What strengthens or weakens an antibody Fv against a Deinococcus N-acetyltransferase, one trial at a time

The target is an N-acetyltransferase from Deinococcus, and the binder is an antibody Fv made of a heavy chain (H:) and a light chain (L:). Residues are numbered sequentially along each chain as shown, not by an antibody numbering scheme.

Target: MSDITIRNQTELKHYEAVLNGEVVAFAEYRPLEGAVMFAHTEVNESIEGKGIGSALIRQALDETRAAGKWVIPMCPFVVGFIQRHPEYVEAVNPQHRRIFGI

Starting design: VH: EVQLVQSGGDLVQPGGSLRLSCAVSGFTDSIQVMTWVRQAPGRGLEWVSLIFMEEYERYADSVKGRFTISRDNSKNTLYLQMNSLRVEDTAVYYCARLELSATETNFNVYWGQGTLVTVSS VL: DIQMTQSPSALSASVGDRVTITCQASQDKKPLKNWYQQKPGKAPKLLIYDYSNLQTGVPSRFSGGGSGTDFTFTISSLQPEDIATYYCHQGNRQGLTFGQGTKVELK

Nothing here was measured: the structures, and every effect on binding, come from a structure prediction model's view of the interface.

Trial 1 makes two edits to the starting design, H:L100R and H:E104G, both in CDR-H3. The modelled interaction gets weaker, so the starting design stays as the template. The model can't settle on where this antibody sits, before or after the edits, so there are no reliable contacts to explain the drop. In chemical terms, one edit swaps a greasy side chain for a positive charge and the other removes a negative charge, but the trial doesn't separate them.

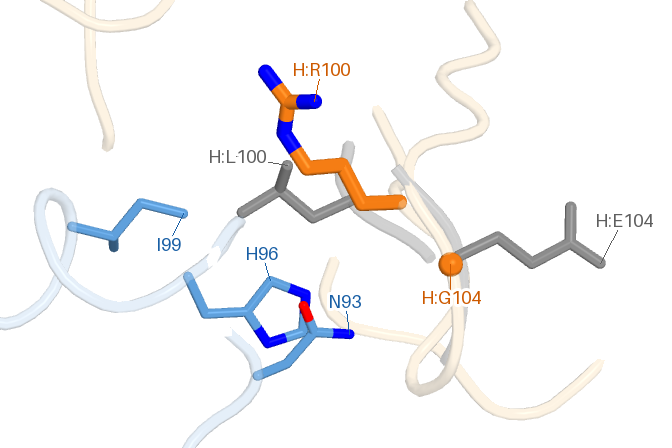
Close-up of H:L100R and H:E104G, with the old side chains in gray, the new ones in orange and the target's N93, H96 and I99 in blue. The close-ups each come from a single predicted structure, whose polar contacts are dashed; the text follows the consensus of the predictions, so the two can differ.

Trial 2 turns to the light chain with L:L32F in CDR-L1 and L:R93K in CDR-L3. This pair is predicted to be damaging, and the template is unchanged. Again the placement is too uncertain for contacts to say why. Both edits are conservative on paper: phenylalanine is still hydrophobic, though larger and aromatic, and lysine keeps the positive charge of arginine. Similar chemistry evidently doesn't guarantee a similar prediction.

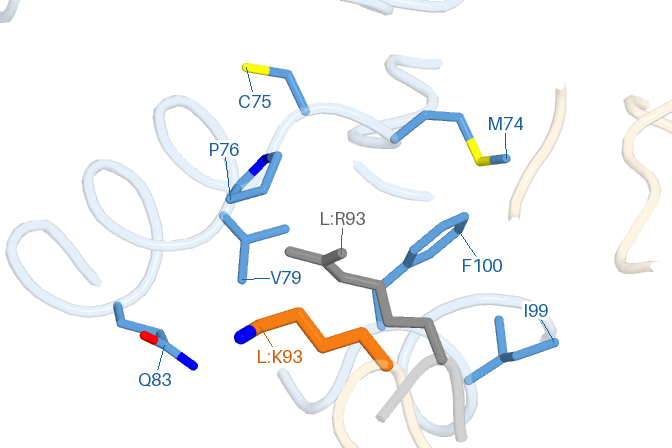
Close-up of L:R93K with the target's M74, C75, P76, V79, Q83, I99 and F100.

Trial 3 edits the heavy chain twice, with H:Y56I in CDR-H2 and H:A102L in CDR-H3. Predicted affinity is far higher, and this double variant becomes the new template. The model now commits to a placement, in which H:I56 rests against the target's P76 and H:L102 against the target's L32. Both edits put an aliphatic side chain next to a nonpolar target residue, which probably helps anchor the two loops. How much each contributes is unknown, since they came together.

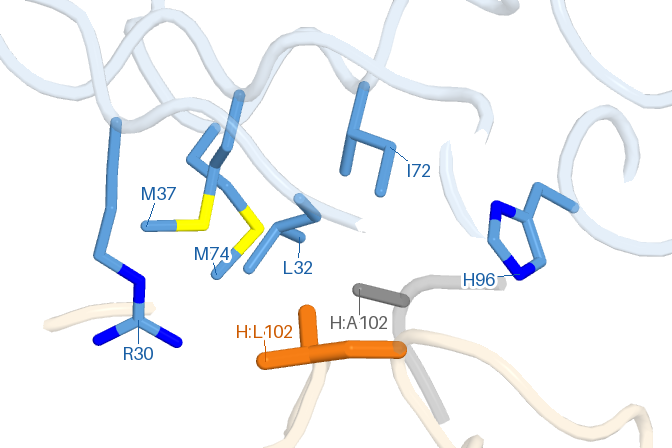
Close-up of H:A102L, the old binder laid onto the new pose, with the target's R30, L32, M37, I72, M74 and H96.

Trial 4 combines H:T105D in CDR-H3 with L:R93I in CDR-L3. The modelled interaction gets weaker, and the template stays. In the template, H:T105 sits against the target's Q95, while L:R93 lies along V79 and F100, hydrogen-bonds to Q83 and to the backbone of F100, and pairs backbone to backbone with I99. H:D105 has only a faint contact with Q95. L:I93 keeps the backbone pairing and the F100 contact but loses the rest. A new hydrogen bond from H:E55 to the target's H40 doesn't make up for it. A likely reason is that isoleucine can't replace arginine's side-chain hydrogen bonds.

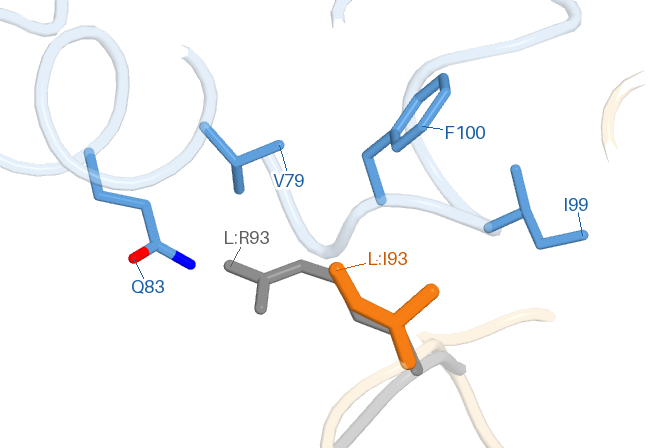
Close-up of L:R93I with the target's V79, Q83, I99 and F100.

Trial 5 makes a single edit at the same light-chain position, L:R93Q. It is predicted to be tolerated, with affinity about level, and the template is kept. L:Q93 gives up the contact with V79 and the hydrogen bond to Q83, but it still bonds to the backbone of F100, touches that ring and pairs with the backbone of I99. Elsewhere, H:L100 loses its contact with I99. Glutamine is uncharged but polar, so it can plausibly keep enough of arginine's role here; the positive charge itself doesn't look essential.

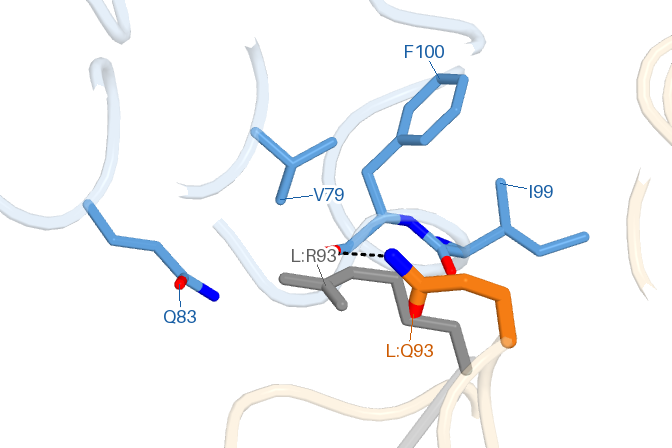
Close-up of L:R93Q with the target's V79, Q83, I99 and F100.

Trial 6 pairs H:T103D in CDR-H3 with L:L32G in CDR-L1. Predicted affinity is far lower, and the template stands. H:T103 has no lasting contact with the target, whereas L:L32 lies against the target's R98 and I99. Glycine has no side chain to fill that place, which may be part of the problem, and the placement around both edited residues becomes unreliable. The new charge at H:103 could also contribute.

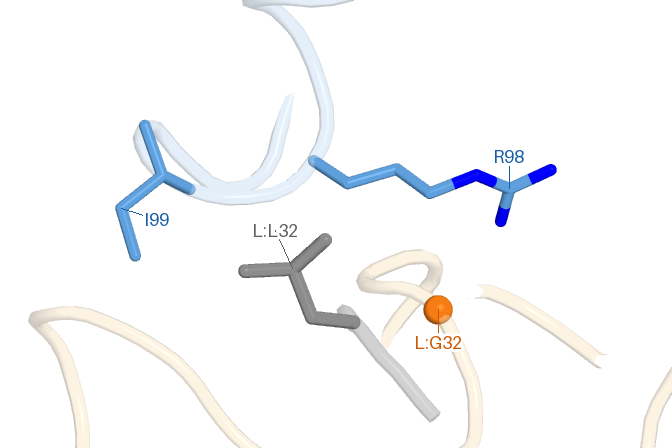
Close-up of L:L32G, the variant laid onto the earlier design's pose, with the target's R98 and I99.

Trial 7 edits two heavy-chain loops, with H:S30V in CDR-H1 and H:T103I in CDR-H3. The modelled interaction gets much weaker, and the template doesn't change. The old contacts hardly foreshadow this: H:S30 only grazes the target's M74, and H:T103 makes no lasting contact at all. Once edited, neither position is placed reliably. The contacts don't explain the size of the loss, and the two edits can't be told apart.

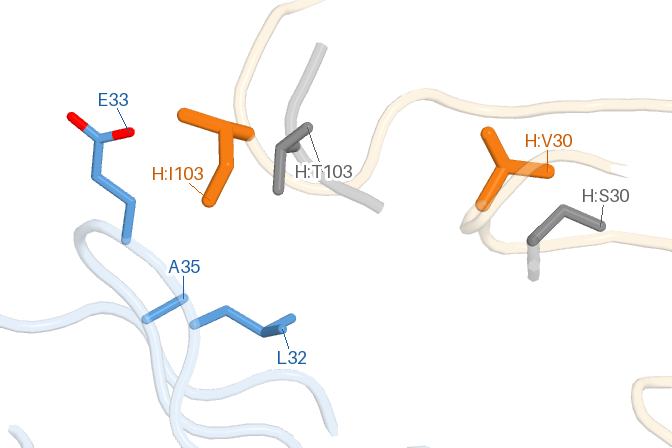
Close-up of H:T103I and H:S30V with the target's L32, E33 and A35.

Trial 8 joins H:I31Y in CDR-H1 to L:R93L in CDR-L3. The pair is predicted to be severely damaging, and the template is retained. H:I31 is a hub in the template, touching the target's I72, M74, H96, I99 and F100. Tyrosine is bulkier and carries a polar hydroxyl, so it may not fit among those residues. L:R93L also removes arginine's polar group, and with no reliable placement afterwards, the blame can't be divided.

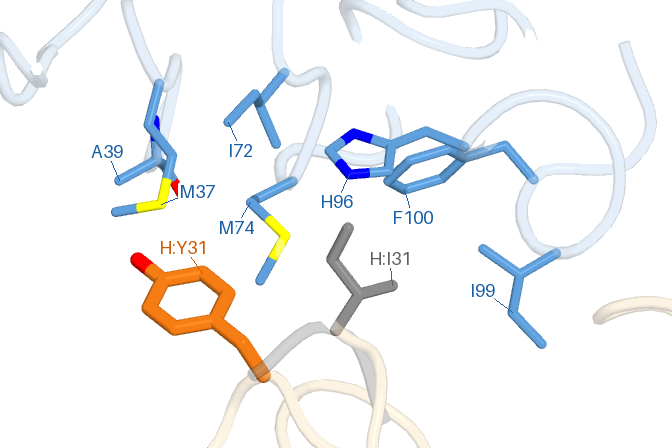
Close-up of H:I31Y, the variant laid onto the earlier design's pose, with the target's M37, A39, I72, M74, H96, I99 and F100.

Trial 9 puts H:E55K in CDR-H2 together with H:T105D in CDR-H3. The combination is predicted to be tolerated, neither clearly better nor worse, so the template holds. H:E55 rests against the target's P76; H:K55 gives that up and hydrogen-bonds to the backbone of A39 instead. H:D105 stays against Q95, as H:T105 did. One contact seems to be traded for another at position 55, which would fit the level result.

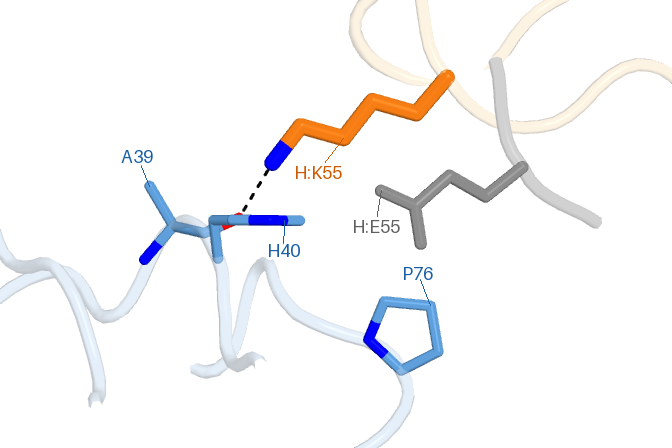
Close-up of H:E55K with the target's A39, H40 and P76.

Trial 10 is a single edit in CDR-L1, L:P31A. It is predicted to be advantageous, and the variant becomes the new template. The edited residue itself hardly changes its role: proline and alanine both just brush the target's R98. The visible difference is next door, where L:K30 now lies against the target's G101. Alanine is smaller than proline, which may give the neighboring lysine room to settle. Because the edit stands alone, the predicted gain belongs to it.

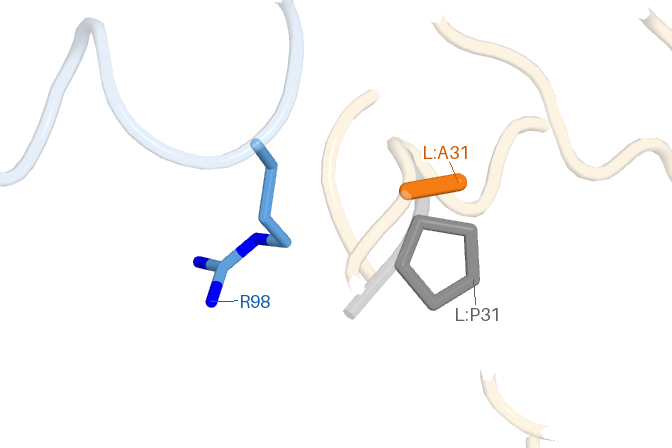
Close-up of L:P31A with the target's R98.

Trial 11 brings H:T105D in CDR-H3 together with L:Y51F in CDR-L2. Predicted affinity is lower, and the template remains. H:D105 exchanges the contact with Q95 for a hydrogen bond to the target's H96. L:Y51 touches R98 only lightly, and L:F51 has no lasting contact. H:L100 also comes away from I99. Losing tyrosine's polar hydroxyl near a charged arginine may hurt, but the pair leaves that unproven.

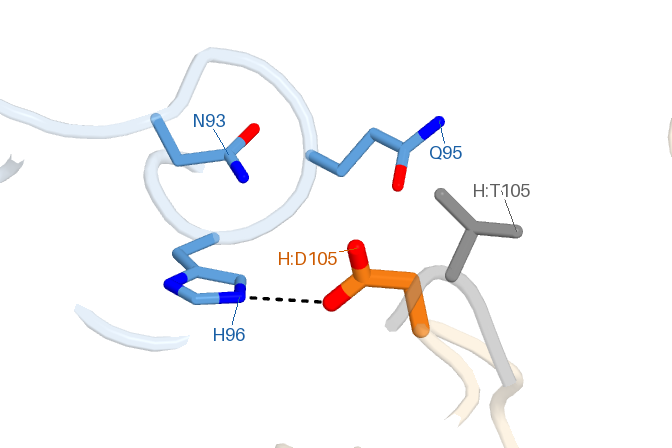
Close-up of H:T105D with the target's N93, Q95 and H96.

Trial 12 applies H:I31L in CDR-H1 and L:R93I in CDR-L3. The modelled interaction gets weaker, and the template is unchanged. H:L31 keeps I72 and H96 but loses M74, I99 and F100. L:I93 keeps its backbone pairing with I99 and packs against I99 and F100, while the contact with V79 and the side-chain hydrogen bond to the backbone of F100 disappear. H:F52 picks up M74, but H:L102 lets go of I72. Leucine is as greasy as isoleucine but differently shaped, which may be why it covers less of this patch.

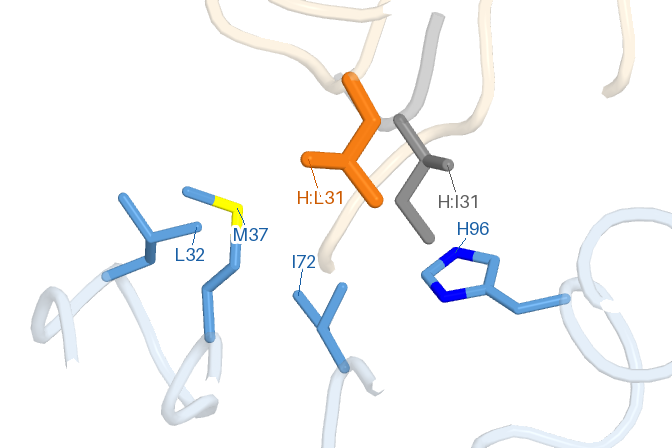
Close-up of H:I31L, the old binder laid onto the new pose, with the target's L32, M37, I72 and H96.

Trial 13 pairs H:I31L again, this time with H:T105D. This version is predicted to be tolerated, roughly equal to the template, which stays in place. H:L31 touches I72, H96 and F100, and H:D105 both packs against Q95 and hydrogen-bonds to it. H:F52 gains M74 and I99, and H:M53 gains M37. Against that, H:D29 loses its salt bridge with the target's R30, H:L100 loses I99 and H:L102 loses I72. The new contacts plausibly offset the lost ones.

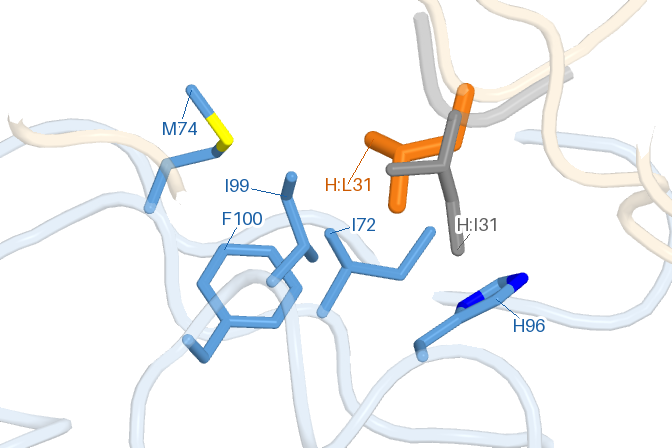
Close-up of H:I31L, the old binder laid onto the new pose, with the target's I72, M74, H96, I99 and F100.

Trial 14 makes one edit, L:Q94R in CDR-L3. Predicted affinity hardly moves, and the template carries on. Neither glutamine nor arginine makes a lasting contact with the target here. A side chain that doesn't engage the target has little to gain or lose, even when it acquires a charge.

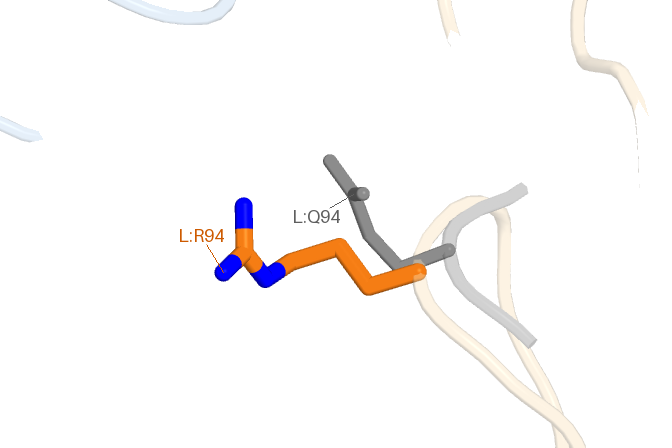
Close-up of L:Q94R, where no target residue is close enough to be drawn.

Trial 15 keeps L:Q94R and adds H:T105D to it. Together they are predicted to be damaging, and the template is kept. H:D105 only skims N93, Q95 and H96, and L:R94 only skims Q83. The bigger changes are elsewhere in CDR-H3: H:L100 loses I99, the backbone of H:S101 loses its hydrogen bond to H96, and H:L102 loses L32. Since L:Q94R alone is neutral, suspicion falls on the aspartate or on the combination.

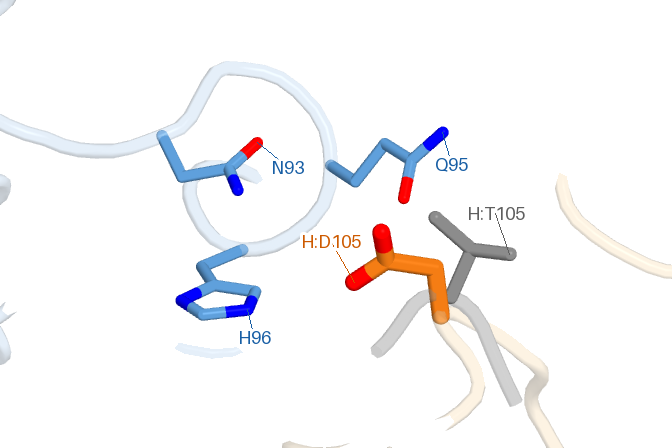
Close-up of H:T105D with the target's N93, Q95 and H96.

Trial 16 makes two small trims, H:I31V in CDR-H1 and H:T105S in CDR-H3. Predicted affinity is far lower, and the template survives. H:S105 still sits against Q95, but H:V31 keeps only I72 out of isoleucine's five partners. H:F52 gains M74 and H:M53 gains M37, while H:L102 loses I72 and L:L32 loses I99. Valine is smaller than isoleucine, so it probably leaves part of the patch uncovered, though the serine can't be fully cleared.

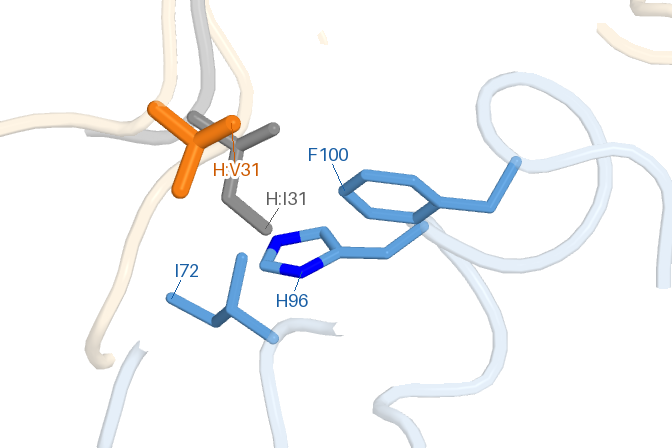
Close-up of H:I31V, the old binder laid onto the new pose, with the target's I72, H96 and F100.

Trial 17 returns to the pair from trial 4, H:T105D with L:R93I, now on a template that carries L:A31. This time the pair is predicted to be advantageous, and it becomes the new template. L:I93 holds on to V79, F100 and the backbone pairing with I99, giving up only the side-chain hydrogen bond to the backbone of F100. H:D105 barely reaches Q95. H:F52 gains M74 and H:E55 gains a hydrogen bond to H40, while the backbone of H:S101 loses H96 and H:L102 loses L32. One plausible reason for the reversal is that arginine had already lost its bond to Q83 in this template, so isoleucine had less to replace.

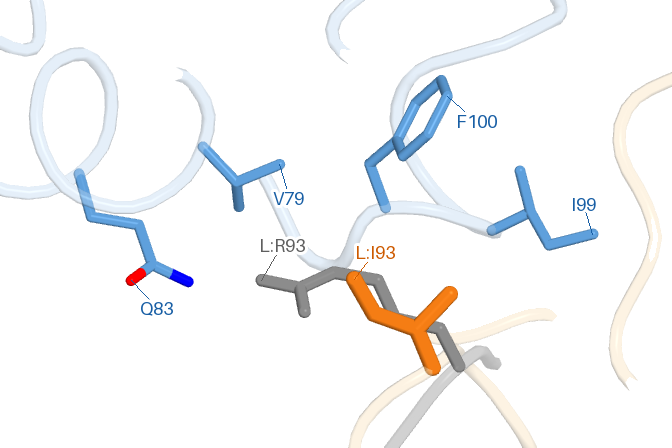
Close-up of L:R93I with the target's V79, Q83, I99 and F100.

The best design overall is therefore the one from trial 17, which carries H:Y56I, H:A102L, H:T105D, L:P31A and L:R93I. It is predicted to bind far better than the start, and the model is moderately confident in its interface.

Final design: VH: EVQLVQSGGDLVQPGGSLRLSCAVSGFTDSIQVMTWVRQAPGRGLEWVSLIFMEEIERYADSVKGRFTISRDNSKNTLYLQMNSLRVEDTAVYYCARLELSLTEDNFNVYWGQGTLVTVSS VL: DIQMTQSPSALSASVGDRVTITCQASQDKKALKNWYQQKPGKAPKLLIYDYSNLQTGVPSRFSGGGSGTDFTFTISSLQPEDIATYYCHQGNIQGLTFGQGTKVELK

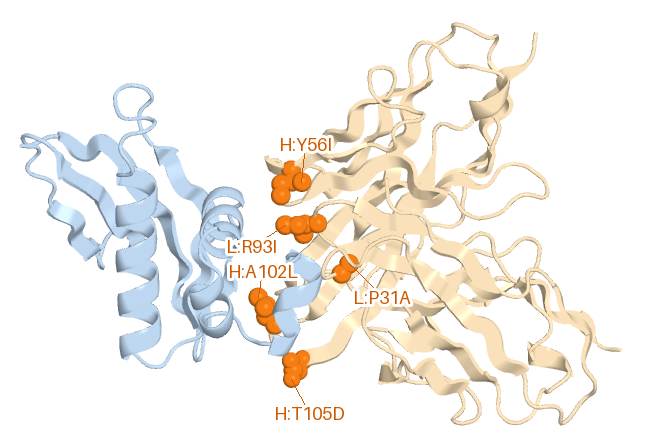
The whole final complex, with the target in pale blue, the binder in pale orange and the side chains that differ from the start as orange spheres.

What the predictions favor for this target is a greasy center with charged or polar contacts around it. The center is the target's I72, M74, P76, V79, I99 and F100. H:I31 covers most of it, and isoleucine is the safest choice there: leucine ranges from tolerated to damaging, while valine and tyrosine both appear in sharply weaker pairs. Around it, H:V33, H:F52, H:M53, H:I56, H:L100 and H:L102 add hydrophobic contacts, and L:L32 lies against R98 and I99. Replacing L:L32 with phenylalanine or glycine coincides with losses, though never in isolation.

Acidic side chains suit the target's basic residues: in the final model H:D29 pairs with R30 and L:D50 with R98, while H:E55 hydrogen-bonds to H40. Position L:93 depends on context. Glutamine is tolerated alone, and isoleucine helps only in the later template, always with a partner edit. H:T105D is just as variable, so it is best read as permitted, not required. L:P31A is the one gain that a single edit establishes. Finally, the predictions advise caution at H:T103, where aspartate and isoleucine both sit in sharply weaker pairs even though the threonine makes no lasting contact.